# Reading a nanobody interface on a hydrogenase chaperone

The target, a HypC/HybG/HupF family hydrogenase formation chaperone from a Hadesarchaea archaeon: MCLGVTGRVKKVEGQKVVVDFGGIEKRAVAVQEVREGEIVIVHAGLIIGKIKEEDYQRNLEELRLLSTS

The starting nanobody: QVQLVESGGGLVQAGDSLRLSCAASGRTSSIDAMAWFRQAPGKEREFVAAIFSIGGVAYYADSVRGRFTISKDNAKNTVNLRMNSLKSEDTAIYYCAAITDGYVVDGFSDDEMNYWGQGTQVTVSS

This is the structural model for those sequences.
């Protein structure tokens, strides 16, 4: 699995998907069905996977705890 | 660390086909996607097609979908663009580009490309 950038799907237009990355919207290509609101991993412009909301929220909490040191 | 060289451009008639090639050399294993862009005189450079290393996925601009086909020859590190049913509005300099940074998220923007070729001229006459 390659490293990628995690973002939230904002709009789906066929294969073209608008993904929000912390307030910055970018276009990515989807090969699998994605829905508005889902969390995706983008690598070099391609959506390569989805992350469950629970896992995403857990990862955010872990990052928040690390940044309070 | 990646060099891209385009070839196959030329003068053709409307309705003809043409095949462009882009040969990659150097650290080609770091290439995550390759794309074709084009620039007509007096216009901004625009996205044409891309092919991603993961899954061999191809994506096309609406203006060329169904007429152009992008493909990759992994053995030769070459990406091809087969252009069918050419129109005068396809006249442009065609540029090969590569993404080597997996953190790039927008493969449709020319300012996100890590490497560029020199371009090859395609002219479609009526």
């Amino acid at each position: 699995m390659c490293l990628g950038v995690t973002g939230r799907v904002k709009k789906v237009e066929g294969q073209k998907v608008v993904v929000d990355f912390g307030g910055i919207e970018k276009r990515a290509v989807a090969v699998q069905e994605v829905r508005e609101g889902e969390i995706v991993i983008v690598h070099a412009g391609l959506i390569i996977g989805k992350i469950k909301e629970e896992d995403y929220q857990r990862n955010l909490e872990e990052l928040r705890l690390l940044s309070t040191s | 660390q990646v060099q891209l060289v385009e070839s196959g451009g030329g003068l053709v008639q409307a309705g003809d086909s043409l095949r462009l090639s882009c040969a990659a050399s150097g650290r080609t294993s770091s290439i995550d996607a390759m794309a074709w862009f084009r620039q007509a005189p007096g216009k901004e450079r625009e996205f044409v097609a891309a092919i991603f290393s993961i899954g061999g996925v191809a994506y096309y601009a609406d203006s060329v979908r169904g007429r152009f086909t992008i493909s990759k020859d992994n053995a030769k590190n070459t990406v091809n663009l087969r252009m069918n049913s050419l129109k005068s509005e396809d006249t442009a300099i065609y540029y090969c580009a590569a993404i080597t940074d997996g953190y790039v998220v927008d493969g449709f923007s020319d300012d996100e490309m890590n490497y560029w070729g020199q371009g090859t001229q395609v002219t479609v006459s009526s």

The site spans target strands bearing Val5, Phe21, Lys26, Arg27, Val29, His43 and Leu46, along with the loop residues Ala44 and Gly45. The nanobody meets it with all three binding loops, CDR1, CDR2 and CDR3. Numbering is sequential along each chain, not by an antibody scheme.

Every structure and binding effect here is a computer prediction, not a measurement. Each step makes swaps in the nanobody and is compared with the working design, the best so far.

## Step 1

What does aspartate in place of Glu112 do?

It is expected to reduce affinity sharply. This CDR3 glutamate only grazes target Lys26, and the variant has no reliable pose. So faint a contact does not explain the loss.

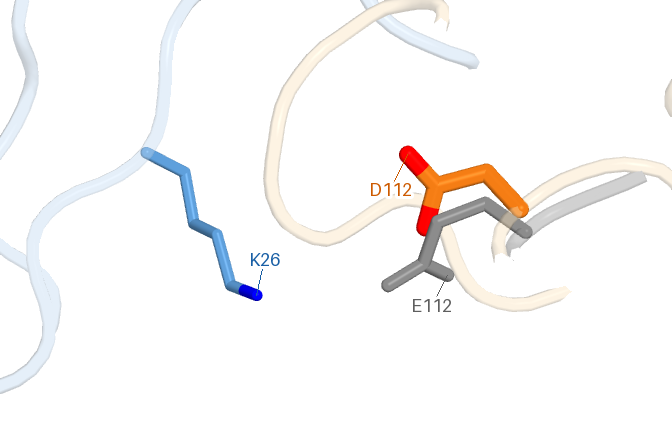
Aspartate in place of Glu112 near target Lys26, with the old side chain gray, the new one orange and target residues blue. Each close-up shows one of several predicted models, with close polar atoms joined by dashes; a bond that most other predictions lack is treated as absent in the text.

## Step 2

What about valine in place of Ile99, aspartate in place of Gly102 and arginine in place of Phe108, all in CDR3?

Together they are expected to reduce affinity. Ile99 brushes target Ala44, Gly102 hydrogen-bonds to it backbone to backbone, and Phe108 lies against target Arg27, Ala28 and Val29. The variant cannot be placed with confidence. Arginine may be repelled by target Arg27, but no swap is isolated.

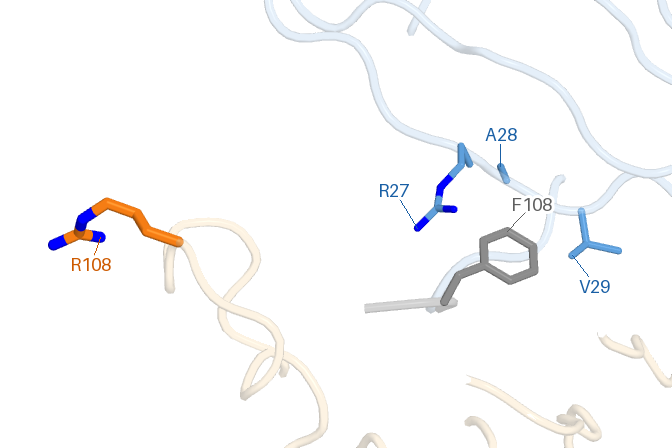
Arginine in place of Phe108, with target Arg27, Ala28 and Val29.

## Step 3

How does the design fare with methionine in place of Phe52, serine in place of Ala58 and isoleucine in place of Tyr103?

A large reduction in affinity is expected. In CDR2, Phe52 covers target Val29, Gly45 and Leu46, while Ala58 skims target Gln15. In CDR3, Tyr103 rests on target Leu3, Gly4 and Val5. No dependable pose emerges, perhaps because the aromatic packing is gone.

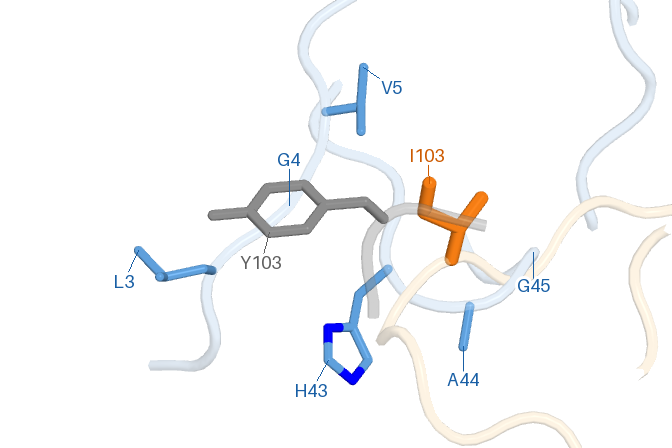
Isoleucine in place of Tyr103, with target Leu3, Gly4 and Val5.

## Step 4

What follows from phenylalanine in place of Tyr103?

This swap is expected to reduce affinity. The ring that lay on target Leu3, Gly4 and Val5 remains, yet the pose becomes uncertain. The missing hydroxyl seems to matter, though the contacts do not show why.

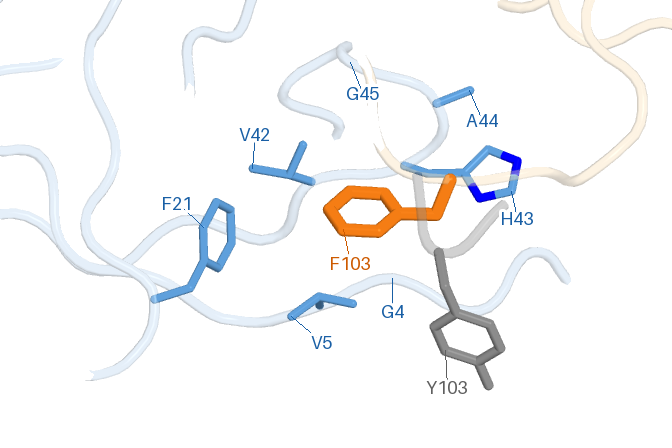
Phenylalanine in place of Tyr103, near target Gly4, Val5 and Phe21.

## Step 5

What is the effect of asparagine in place of Asp106?

Expected affinity is greatly reduced. This CDR3 aspartate leans on target Lys26 and forms a salt bridge with target Arg27. Asparagine is similar in shape but neutral, and gives no trustworthy pose, suggesting that this basic patch needs the negative charge.

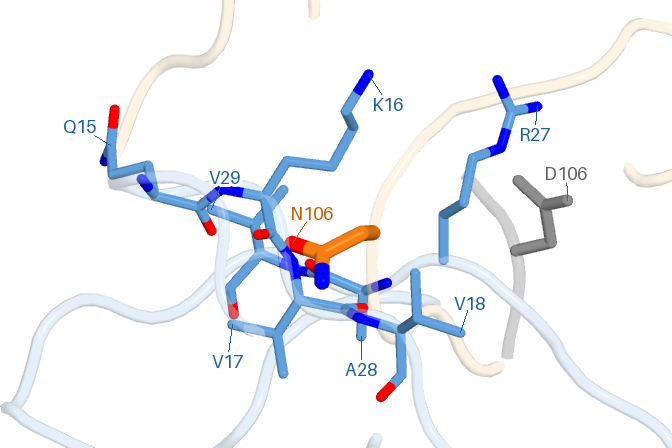
Asparagine in place of Asp106, with target Arg27, Ala28 and Val29.

## Step 6

What happens with arginine in place of Val105?

The swap is expected to reduce affinity steeply, and the pose is unresolved. Val105, in CDR3, nestles among target Val5, Phe21, Lys26 and Val42. A long, positive side chain probably suits neither the hydrophobic residues nor the lysine.

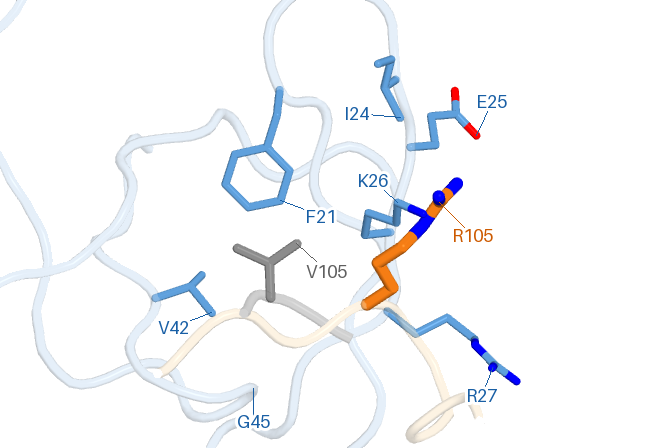
Arginine in place of Val105, with target Phe21, Lys26 and Val42.

## Step 7

What does tyrosine in place of Met113 do?

It is expected to enhance affinity, and joins the working design. Neither side chain keeps steady contact with the target. Elsewhere, Asp106 gains packing against target Arg27, and Phe108 against target Lys16, so the tyrosine may act indirectly by shaping CDR3.

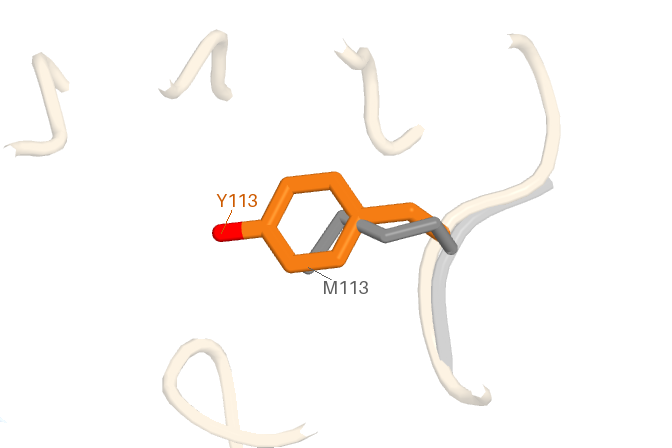
Tyrosine in place of Met113, with no target residue close enough to draw.

## Step 8

How does arginine in place of Tyr103 fare?

A much reduced affinity is expected, with no credible pose. Tyrosine's partners, target Leu3, Gly4 and Val5, offer no acidic side chain to an arginine. With step 4, this suggests a need for both ring and hydroxyl.

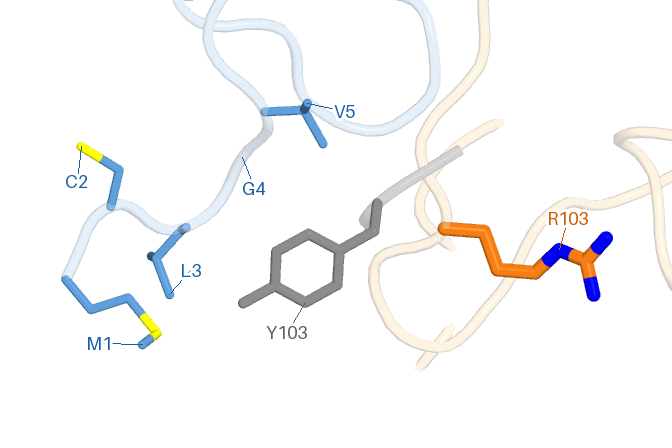
Arginine in place of Tyr103, with target Leu3, Gly4 and Val5.

## Step 9

What about valine in place of Asp106?

Valine is expected to reduce affinity heavily, and its variant lacks a reliable pose. Aspartate lies against target Lys26 and Arg27 and pairs with the arginine's charge. Like asparagine, valine cannot form that salt bridge, the likely common cause.

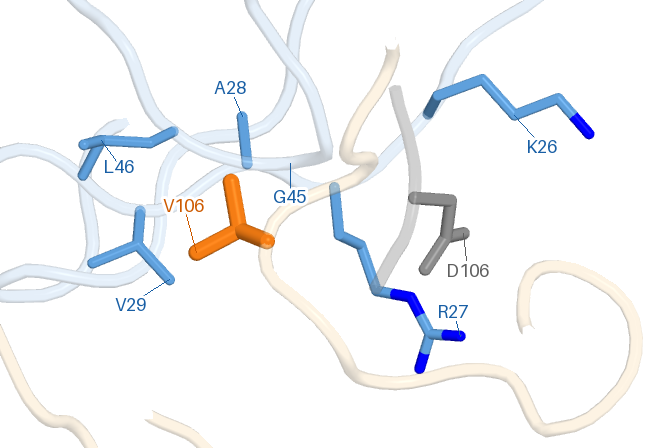
Valine in place of Asp106, with target Lys26 and Arg27.

## Step 10

With Tyr113 present, what does aspartate in place of Glu112 do?

Expected affinity is about unchanged, so the swap is not kept. A glancing contact with target Lys26 becomes a salt bridge. Meanwhile Val104 trades backbone hydrogen bonds to target Ala44 and Gly45 for packing on target Phe21 and Lys26, and Val105 moves from target Val5 to Ala44. Gains and losses may cancel. The contrast with step 1 shows how much a swap depends on its background.

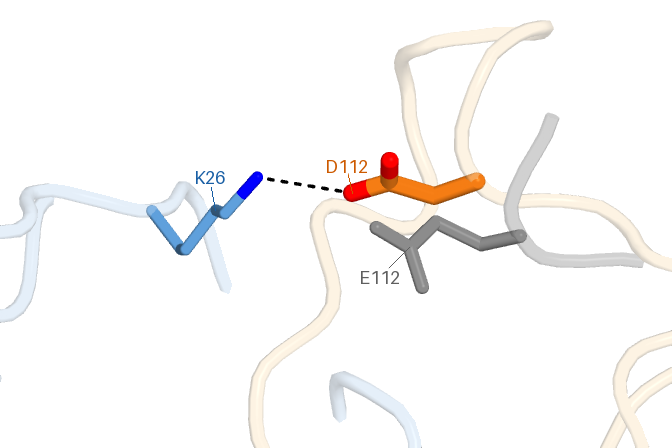
Aspartate in place of Glu112, beside target Lys26.

## Step 11

What comes of valine in place of Ala33, serine in place of Val57 and alanine in place of Ser109?

The combination is expected to reduce affinity. Positions 33 (CDR1) and 109 (CDR3) still only brush target Ala44 and Arg27, respectively. In CDR2, Val57 packs against target Val31 and Leu46, whereas serine just grazes Val31, and Ile54 loses target Ile48. New hydrogen bonds to target Gln15 apparently do not compensate. Lost hydrophobic packing is a plausible but unisolated cause.

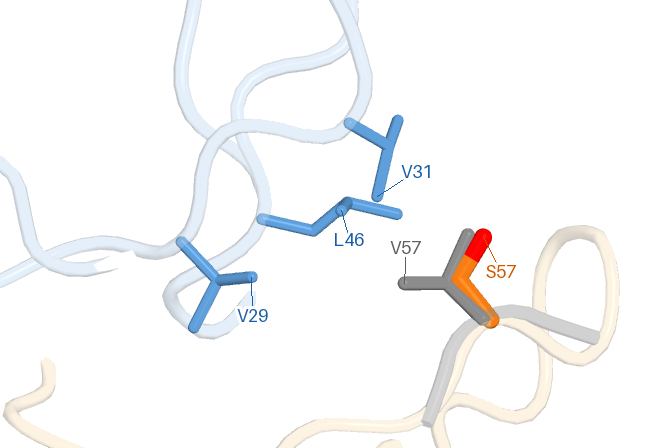
Serine in place of Val57, with target Val29, Val31 and Leu46.

## Step 12

What does isoleucine in place of Val104 do?

Affinity is expected to be reduced. Valine's backbone hydrogen-bonds to target Ala44 and Gly45, while isoleucine instead packs against target Val5, Phe21 and Lys26. Gly102 also loses its bond to target Ala44. In this version of CDR3, the new packing may not repay the lost bonds.

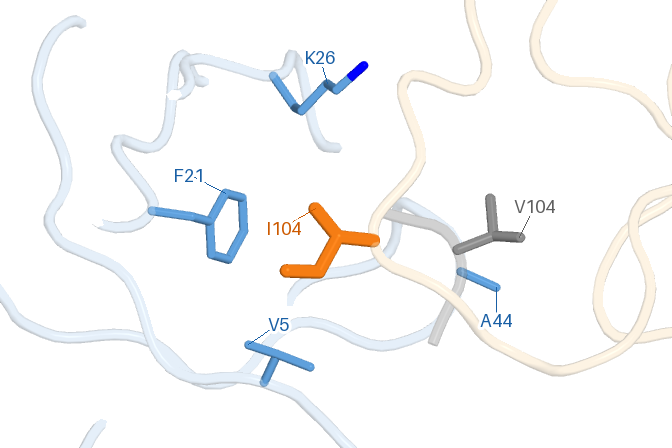
Isoleucine in place of Val104, with target Val5, Phe21, Lys26 and Ala44.

## Step 13

What happens with proline in place of Gly107?

It is expected to enhance affinity greatly, and enters the working design. Glycine hardly reaches target Arg27 and Gly45, whereas proline sits against Gly45. Val104 gives up its backbone bonds and settles onto target Val5, Phe21 and Lys26. That resembles the shift in step 12, so the benefit may come from proline itself, which adds packing and restricts a flexible backbone.

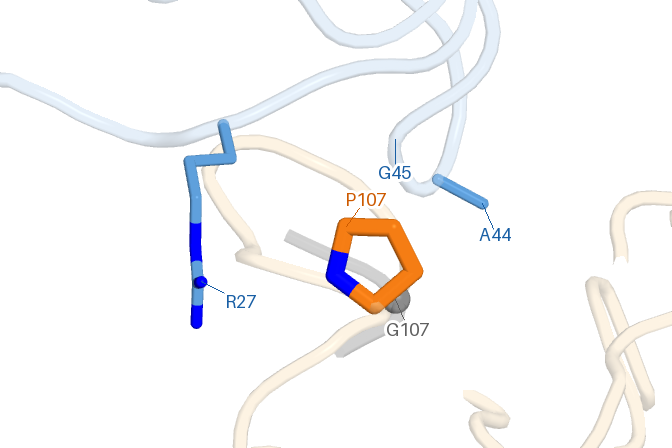
Proline in place of Gly107, with target Arg27, Ala44 and Gly45.

## Step 14

What about methionine in place of Phe52, phenylalanine in place of Tyr59 and valine in place of Phe108?

These swaps are expected to reduce affinity severely, leaving no convincing pose. The original rings all meet target Val29. Phe52 also covers target Gly45 and Leu46, Tyr59 target Gln15 and Lys16, and Phe108 target Lys16 and Arg27. Disturbing this aromatic cluster probably costs packing, though the blame cannot be divided.

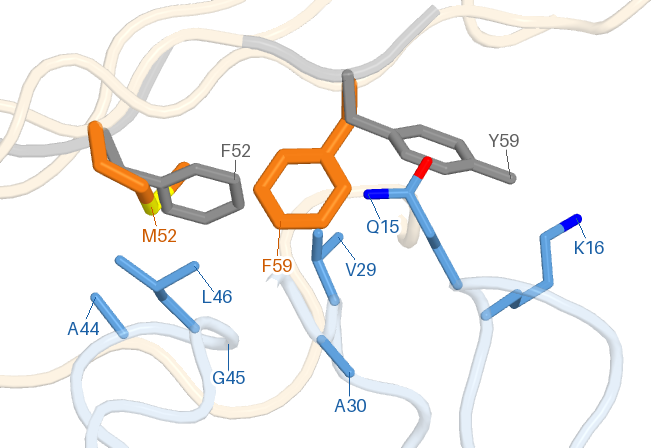
Methionine in place of Phe52 and phenylalanine in place of Tyr59, with target Gln15, Lys16, Val29 and Leu46.

## Step 15

How does tyrosine in place of Asp32 fare?

A reduction in affinity is expected. Both side chains, in CDR1, lie against target His43 and Ala44, so the contacts leave this unexplained. A small acid may simply suit the histidine better.

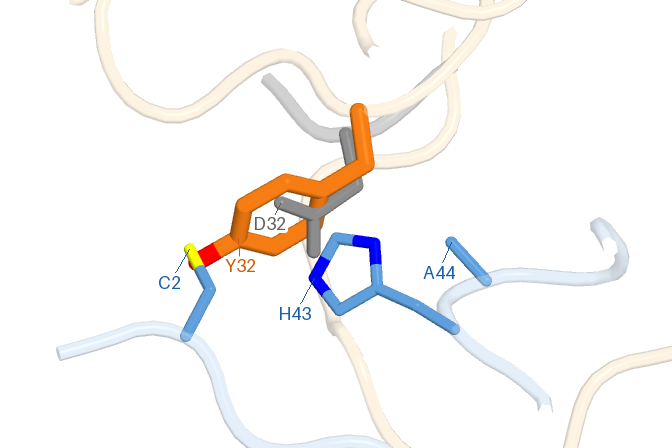
Tyrosine in place of Asp32, with target Cys2, His43 and Ala44.

## Step 16

What follows from leucine in place of Tyr103, isoleucine in place of Val104 and threonine in place of Pro107?

The set is expected to reduce affinity. Leucine keeps tyrosine's contact with target Val5, and isoleucine keeps valine's partners. Threonine replaces packing on target Gly45 with hydrogen bonds to the backbone of target Arg27 and Gly45. These may not make up for losing proline's rigidity or tyrosine's ring.

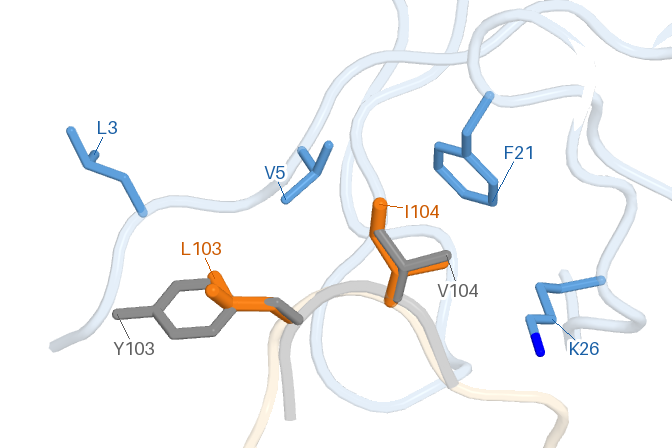
Leucine in place of Tyr103 and isoleucine in place of Val104, with target Leu3, Val5, Phe21 and Lys26.

## Step 17

With Pro107 present, what does isoleucine in place of Val104 do alone?

It is expected to leave affinity much the same, and valine stays. Both pack against target Val5, Phe21 and Lys26. Unlike in step 12, this position has no backbone bonds to the target left to lose, which may explain the tolerance.

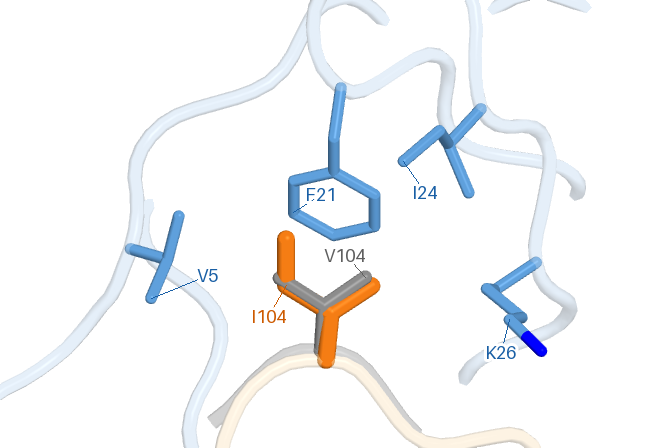
Isoleucine in place of Val104, with target Val5, Phe21, Ile24 and Lys26.

## Step 18

What is the effect of leucine in place of Phe108?

Little change in affinity is expected, and phenylalanine stays. Leucine holds on to target Lys16 and Arg27 but misses Val29, while Tyr59 loses target Lys16. A sizeable hydrophobic side chain appears sufficient here.

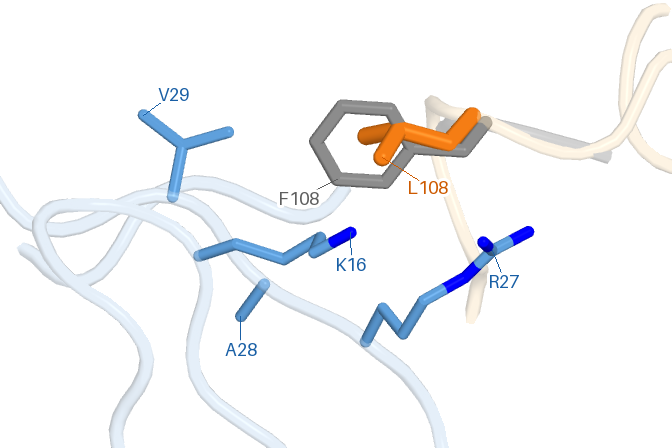
Leucine in place of Phe108, with target Lys16, Arg27, Ala28 and Val29.

## Step 19

What about valine in place of Ala33, leucine in place of Ile54 and aspartate in place of Glu112?

Together they are expected to enhance affinity, and all are kept. Valine, like alanine, just brushes target Ala44. Leucine, in CDR2, retains target His43 and Leu46 but loses Ile48. Aspartate preserves the salt bridge that Glu112 by now makes with target Lys26. Ser109 loses a hydrogen bond to target Arg27. These contacts do not explain the gain, and no single swap can be credited.

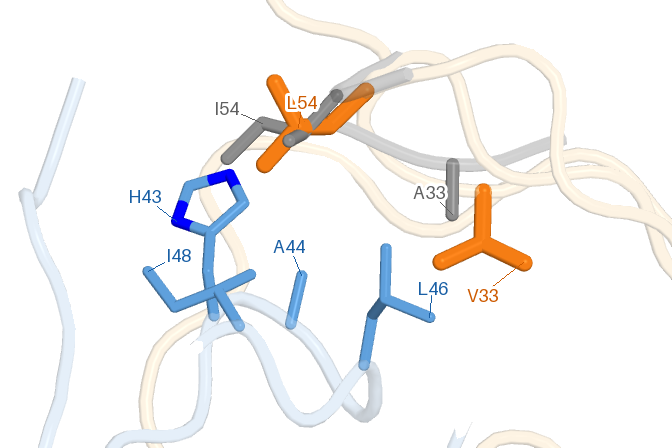
Leucine in place of Ile54 and valine in place of Ala33, with target His43, Ala44, Leu46 and Ile48.

## What this target wants

The best design overall comes from step 19: QVQLVESGGGLVQAGDSLRLSCAASGRTSSIDVMAWFRQAPGKEREFVAAIFSLGGVAYYADSVRGRFTISKDNAKNTVNLRMNSLKSEDTAIYYCAAITDGYVVDPFSDDDYNYWGQGTQVTVSS

It differs from the start at Val33, Leu54, Pro107, Asp112 and Tyr113. Its interface is modelled with confidence, and its expected affinity is greatly enhanced.

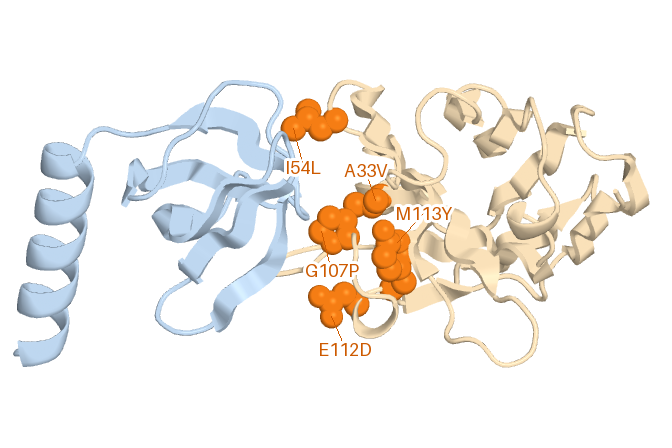
The final complex, with the target pale blue, the nanobody pale orange and the changed side chains as orange spheres.

In CDR3, the predictions favor tyrosine at 103 and a branched hydrophobic residue at 104 over the target's Val5 and Phe21 patch, followed by valine at 105. They favor aspartate at 106 for target Arg27, an acid at 112 for target Lys26, proline at 107 against target Gly45, and phenylalanine or leucine at 108. Tyrosine at 113 helps without steady contact.

In the other loops, they favor Asp32 beside target His43 and, on evidence from combined swaps only, aromatic residues at 52 and 59 and aliphatic ones at 54 and 57, covering target Val29, Val31 and Leu46.

They argue against neutralizing Asp106, putting arginine at 103 or 105, dropping the hydroxyl of Tyr103, putting tyrosine at 32, or stripping packing from CDR2.